An arginine partway along a helix marked the centre of the site on this target, an HTH domain-containing protein. Both chains of the starting antibody Fv reached it, VH with a salt bridge and VL with a hydrogen bond.

Target sequence: MTGTDPTTDSADGALAAATADDPATGLRAVRSLRVLADRLETLQVGRARELGWSWQDIADALGVSRQAVHQKHHRRD

Starting design: VH: EVQLVESGGGLVKPGGSLKLSCAASGFTFSSYYMSWVRQTPEKRLEWVAMINRDGSETYYPDSVKGRFTISRDNAKNTLYLQMSSLRSEDTAMYYCARDNELGASDYWGQGTLVTVSS VL: DIQMTQSPASQSASLGESVTITCLASQTVSSYLAWYQQKPGKSPQLLIYAASTLADGVPSRFSGSGSGTKFSFKISSLQAEDFVSYYCQQVLFLPYTFGGGTKLEIK

Every structure and outcome here was computed, and nothing was measured. Numbering runs sequentially along each chain. Binder residues carry a VH or VL label, and unlabelled residues belong to the target.

The central arginine was Arg39, met by VH Asp99 and VL Tyr96. VH also covered the same helix from Arg31 to Leu43 and reached Arg76 near the C-terminus, while VL lay against Ser32, Leu36 and the small residues from Asp9 to Ala14. The starting design served as the initial running best.

Trial 1 evaluated VL tyrosine 32 to valine with VL tyrosine 96 to asparagine, which badly hurt predicted binding. The variant could not be placed reliably on the target. In CDR-L1, VL Tyr32 had rested against Ser10 and Leu36, and in CDR-L3, VL Tyr96 had supplied the hydrogen bond to Arg39. Both replacements were probably too short to span those gaps, though either could have caused most of the loss.

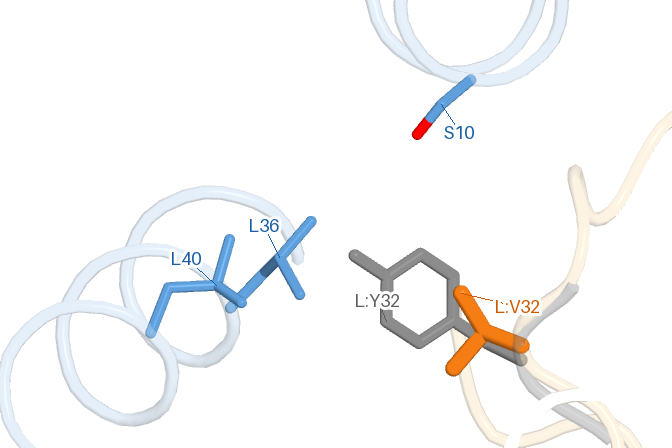
VL tyrosine 32 to valine beside Ser10, Leu36 and Leu40, with the old side chain gray, the new one orange and target residues blue. The close-ups each come from a single predicted structure, whose polar contacts are dashed; the text counts only contacts that most of the models share.

For trial 2, VH methionine 50 to leucine with VH arginine 53 to glutamate, predicted binding was steady, and the running best stood. In CDR-H2, VH Leu50 only grazed Val35, where methionine had fitted closely. VH Arg53 had formed a salt bridge with Asp38 and a hydrogen bond to Thr42, but sat near the positive Lys72 and Arg76. Glutamate lost both bonds and faced a like charge in Asp38, and the bridge from VH Glu57 to Arg31 also went. Relief of the arginine's repulsion may have offset these losses.

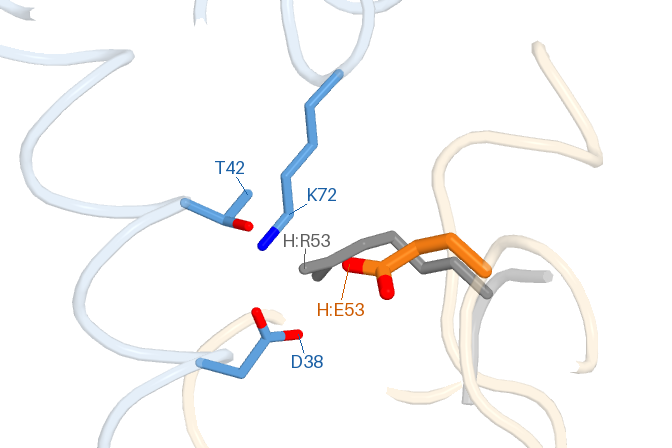
VH arginine 53 to glutamate, with Asp38, Thr42 and Lys72.

In trial 3, VH arginine 53 to lysine with VL phenylalanine 93 to asparagine made the binder inferior to the running best in predicted binding. Lysine kept the Thr42 hydrogen bond but not the Asp38 bridge. In CDR-L3, VL Phe93 had covered Gly13 and Ala14, whereas asparagine touched Ala14 and hydrogen-bonded to its backbone. VL also loosened around Asp9 and Ser10. A small polar group may have been a poor exchange for a ring on this nonpolar surface.

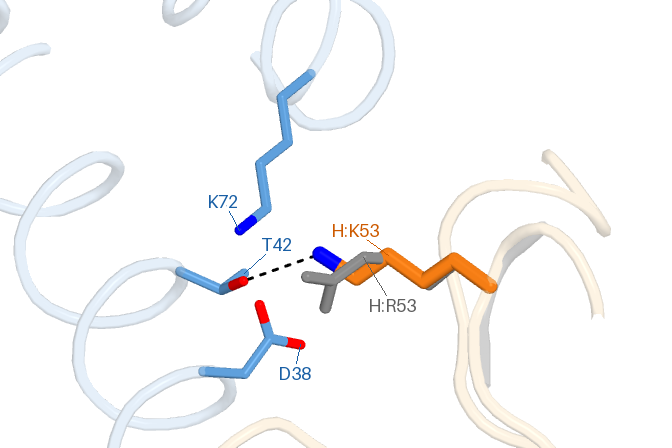
VH arginine 53 to lysine, with Asp38, Thr42 and Lys72.

According to the model, trial 4, VH glycine 103 to aspartate with VL tyrosine 32 to asparagine, greatly decreased binding. No trustworthy complex emerged. VH Gly103 in CDR-H3 had just brushed Arg39, so an acid there looked complementary, but a side chain may have crowded the loop. This was also another large loss involving removal of the VL Tyr32 ring from Leu36, again with a partner mutation.

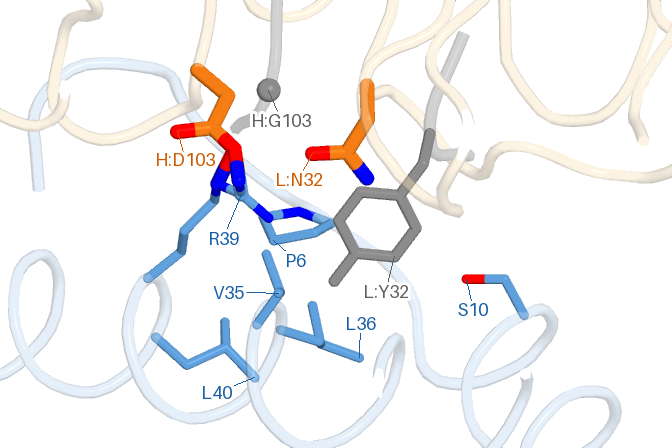
VL tyrosine 32 to asparagine and VH glycine 103 to aspartate, with Ser10, Val35, Leu36, Arg39 and Leu40.

Owing to trial 5, VL serine 30 to phenylalanine with VL phenylalanine 93 to leucine, the modelled complex weakened sharply. VL Ser30 had hydrogen-bonded to the backbone of Asp9 and Ser10. Phenylalanine had no hydroxyl to do so and found no lasting contact, while VL Leu93 left Gly13 and Ala14 for Ala29. Together the mutations appeared to release the target's N-terminal segment.

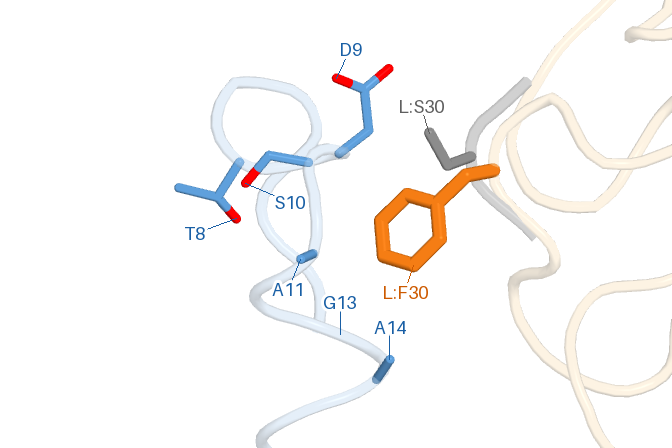
VL serine 30 to phenylalanine, with the target stretch from Thr8 to Ala11, Gly13 and Ala14.

The call for trial 6, VH tyrosine 32 to leucine with VL phenylalanine 93 to tryptophan, was that predicted binding went up. This became the running best. VL Trp93 lay against Ala14, Ala17, Ala29, Ser32 and Leu33, joining two helices whose small side chains left room for a broad indole. VL Thr28 picked up Gly13. In CDR-H1, VH Leu32 largely gave up the tyrosine's contact with Arg76, and the VH Asp99 bridge and the VL Ser30 bond to Asp9 lapsed. Tryptophan was therefore the likelier source of the gain, though it was not tested alone.

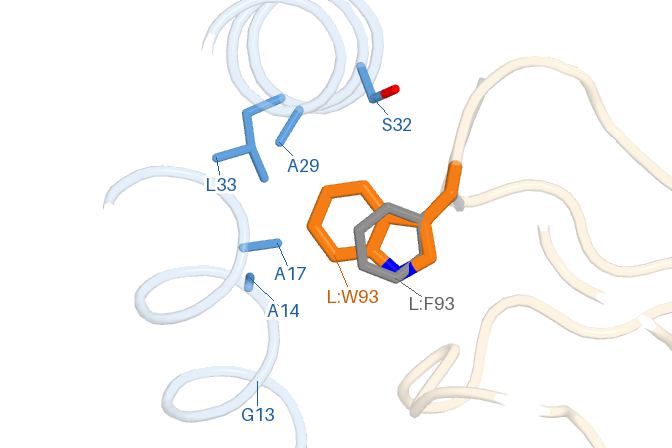
VL phenylalanine 93 to tryptophan, with Gly13, Ala14, Ala17, Ala29, Ser32 and Leu33.

Trial 7 evaluated VH leucine 32 to tyrosine with VH arginine 53 to proline, which helped predicted binding. The restored tyrosine settled against Arg76 again, and VH Asp99 regained its bridge to Arg39. Proline made no consistent contact, giving up the Asp38 and Thr42 bonds but removing a positive charge near Lys72. It may also have stiffened CDR-H2. The two contributions could not be separated, and both mutations were carried forward with VL Trp93 as the running best.

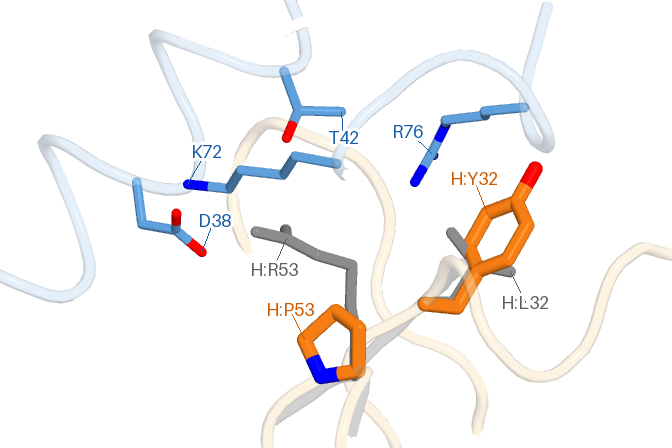
VH arginine 53 to proline and VH leucine 32 to tyrosine, with Asp38, Thr42, Lys72 and Arg76.

For trial 8, VH serine 30 to alanine with VH tyrosine 32 to tryptophan, computed binding held level, so neither was kept. VH position 30 only skimmed Arg75 with either side chain. Tryptophan lay against Arg76 as tyrosine had, consistent with a flat ring suiting an arginine. The VH Asp99 bridge dropped out without an evident net cost.

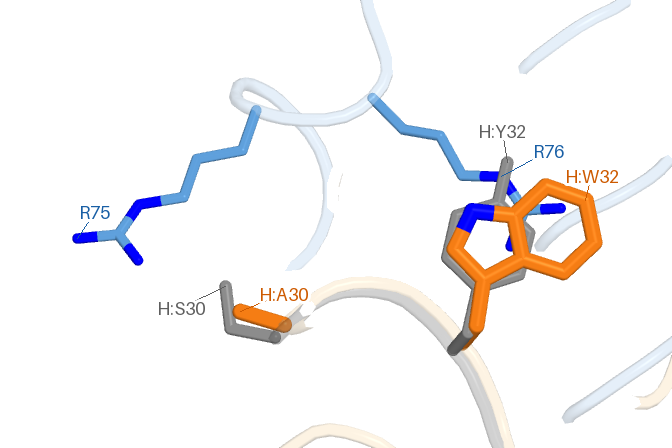
VH tyrosine 32 to tryptophan and VH serine 30 to alanine, with Arg75 and Arg76.

In trial 9, VH methionine 50 to glutamate with VL tryptophan 93 to valine left the binder far inferior to the running best in predicted binding. The model found no dependable arrangement of the complex. Glutamate put a charge where methionine had met the nonpolar Val35, and valine was much too small to cover the indole's alanine-rich patch. Either change could plausibly have undone the fit.

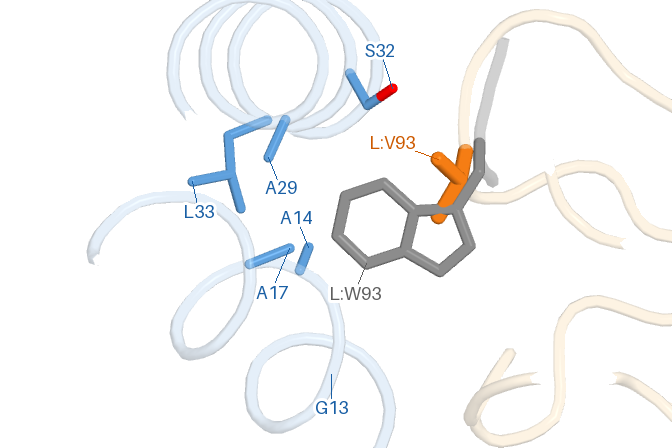
VL tryptophan 93 to valine, with Gly13, Ala14, Ala17, Ala29, Ser32 and Leu33.

According to the model, trial 10, VL leucine 92 to phenylalanine with VL leucine 94 to lysine, decreased binding severely. The variant's placement was again uncertain. VL Leu92 had lightly met Ser32 and Leu36, while VL Leu94 had rested on Ser32 and hydrogen-bonded to it through the backbone. The ring may have crowded CDR-L3, or lysine may have been repelled by nearby Arg31.

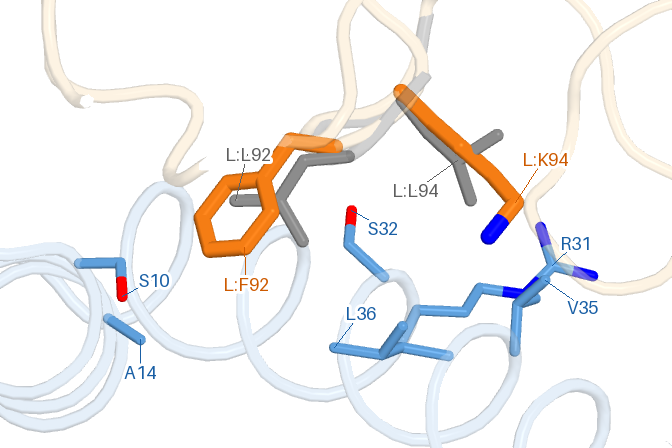
VL leucine 94 to lysine and VL leucine 92 to phenylalanine, laid onto the earlier design's pose, with Ser10, Ala14, Arg31, Ser32, Val35 and Leu36.

With trial 11, VH serine 31 to aspartate and VH glutamate 57 to tryptophan, the predicted complex became much weaker. VH Asp31 preserved the serine's contact and backbone hydrogen bond with Arg76. In CDR-H2, VH Trp57 gave up the Arg31 salt bridge and moved onto Val35, which VH Tyr59 no longer touched. That rearrangement made tryptophan the stronger suspect, although the bridge had vanished in trial 2 without a net penalty.

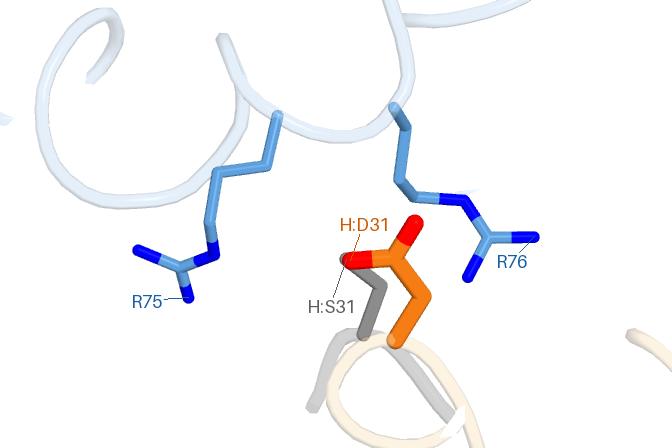
VH serine 31 to aspartate, with Arg75 and Arg76.

The call for trial 12, VH tyrosine 32 to phenylalanine with VL serine 30 to threonine, was that predicted binding stayed flat. Phenylalanine retained the contact with Arg76, suggesting that the tyrosine hydroxyl was dispensable. Threonine, small and polar like serine, stayed against Ser10. The running best was unchanged.

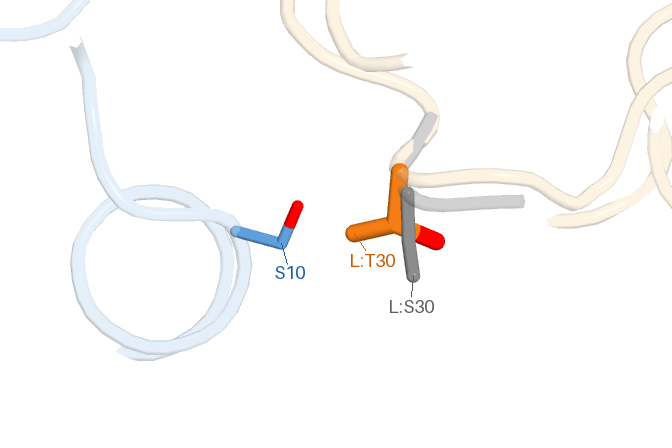
VL serine 30 to threonine, with Ser10.

Trial 13 evaluated VH leucine 102 to tryptophan with VL leucine 94 to tyrosine, which hurt predicted binding. In CDR-H3, VH Trp102 pressed against Leu43, where leucine had been only loosely engaged. VL Tyr94 kept the Ser32 contacts, reached Arg28 and hydrogen-bonded to Arg31, and VL Asp1 formed a bridge to Arg28. However, VL Tyr96 lost its bond to Arg39. The added bulk may have disturbed the centre of the site by more than the new contacts repaid.

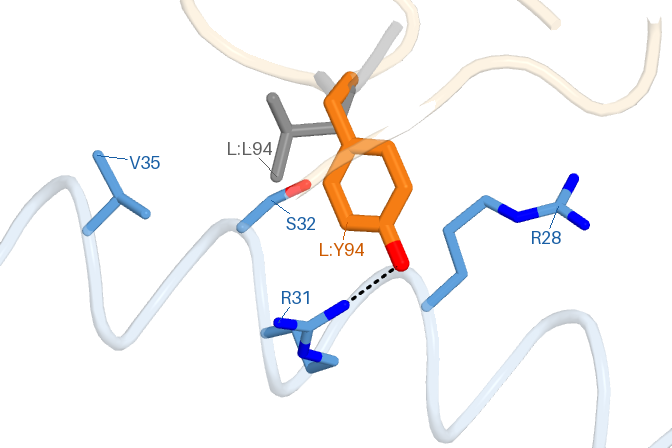
VL leucine 94 to tyrosine, with Arg28, Arg31, Ser32 and Val35.

For trial 14, VH glutamate 57 to aspartate with VH glutamate 101 to proline, predicted binding was lower. Aspartate kept the charge but no longer held Arg31, presumably because it was shorter. VH Glu101 in CDR-H3 had lain along Thr42 and Leu43 and formed a salt bridge with Arg76, whereas proline retained only Leu43. Both ends of the VH footprint thus lost a charge pair.

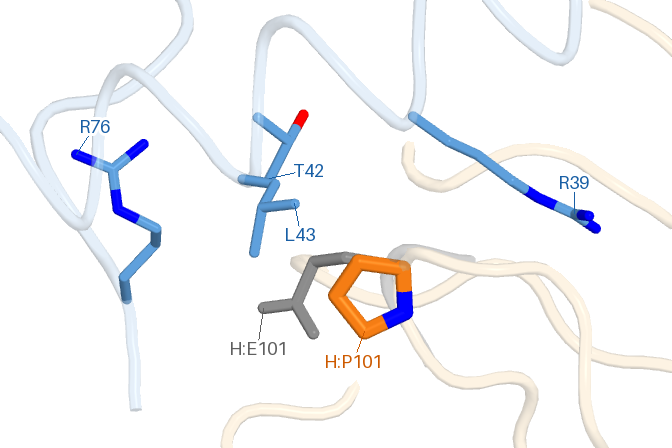
VH glutamate 101 to proline, with Arg39, Thr42, Leu43 and Arg76.

In trial 15, VH leucine 102 to phenylalanine with VL leucine 94 to proline put predicted binding far below that of the running best. Phenylalanine met Leu43, but proline, lacking a backbone NH, lost the hydrogen bond to Ser32 and scarcely reached it. The disruption spread, with VL Trp93 leaving Ala17, VH Tyr33 leaving Arg39 and VH Glu101 losing its Arg76 bridge. One or both CDR3 loops had probably shifted.

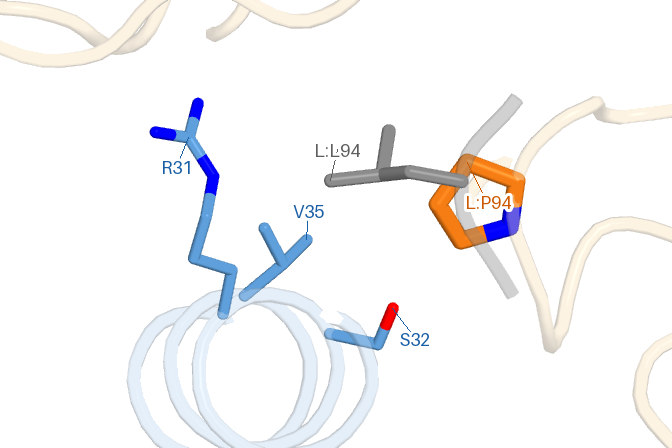
VL leucine 94 to proline, with Arg31, Ser32 and Val35.

According to the model, trial 16, VH tyrosine 33 to valine with VH glutamate 101 to threonine, decreased binding steeply. VH Tyr33 in CDR-H1 had spanned Val35, Asp38 and Arg39 and hydrogen-bonded to Asp38, while valine held none of them. Threonine still touched Thr42 and Leu43 but lost Arg76. Since removing that bridge in trial 14 had accompanied a smaller decline, the missing tyrosine probably accounted for much of this one.

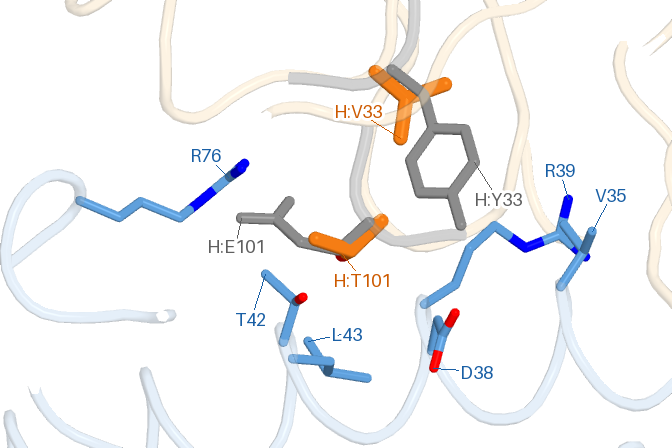
VH glutamate 101 to threonine and VH tyrosine 33 to valine, with Val35, Asp38, Arg39, Thr42, Leu43 and Arg76.

After trial 17, VH threonine 28 to methionine with VL leucine 94 to phenylalanine, the modelled complex was about as strong as before, and neither mutation was kept. VH position 28 remained at the fringe of Arg75. VL Phe94 preserved the Ser32 backbone bond and spread over Arg28, Arg31 and Val35, although the contacts did not explain why this brought no gain. Its tolerance hinted that trial 13 had suffered from VH Trp102 or the tyrosine hydroxyl, rather than from a ring at VL position 94.

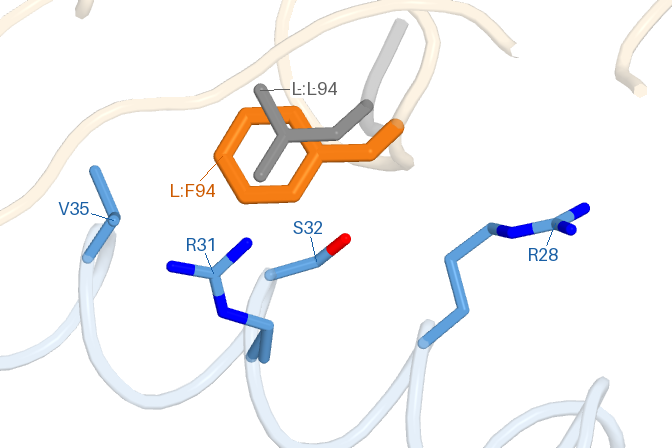
VL leucine 94 to phenylalanine, with Arg28, Arg31, Ser32 and Val35.

The best design overall came from trial 7. It differed from the start only by VH arginine 53 to proline and VL phenylalanine 93 to tryptophan, and it was predicted to bind far better, with a confidently modelled interface.

Final design: VH: EVQLVESGGGLVKPGGSLKLSCAASGFTFSSYYMSWVRQTPEKRLEWVAMINPDGSETYYPDSVKGRFTISRDNAKNTLYLQMSSLRSEDTAMYYCARDNELGASDYWGQGTLVTVSS VL: DIQMTQSPASQSASLGESVTITCLASQTVSSYLAWYQQKPGKSPQLLIYAASTLADGVPSRFSGSGSGTKFSFKISSLQAEDFVSYYCQQVLWLPYTFGGGTKLEIK

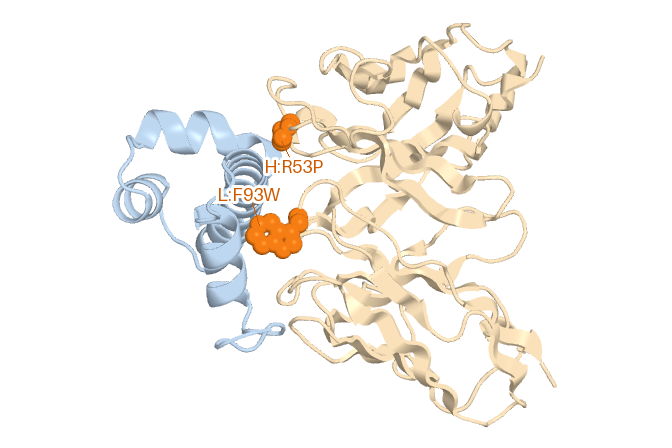
The whole final complex, with the target pale blue, the binder pale orange and side chains that differ from the start as orange spheres.

Because mutations came in pairs, the preferences at individual positions remained inferences. The predictions favored tryptophan at VL position 93, filling the patch around Ala14, Ala17, Ala29 and Leu33. Along the central helix they favored VH Tyr33 across Val35, Asp38 and Arg39, VL Tyr32 against Leu36, and a nonpolar VH residue 50 beside Val35. Arg39 was best served with VL Tyr96 and VH Asp99 in place, and the flanking Arg31 and Arg76 by the long acidic side chains of VH Glu57 and VH Glu101.

There was latitude for any of the aromatic rings tried at VH position 32, serine or threonine at VL position 30, and leucine or phenylalanine at VL position 94, with its backbone bond to Ser32 intact. VH position 53 needed no direct contact. The predictions disfavored designs that shrank the central aromatics, shortened the glutamates, put charge at VH position 50, added bulk at VH positions 102 and 103 or VL positions 30 and 92, or placed lysine or proline at VL position 94.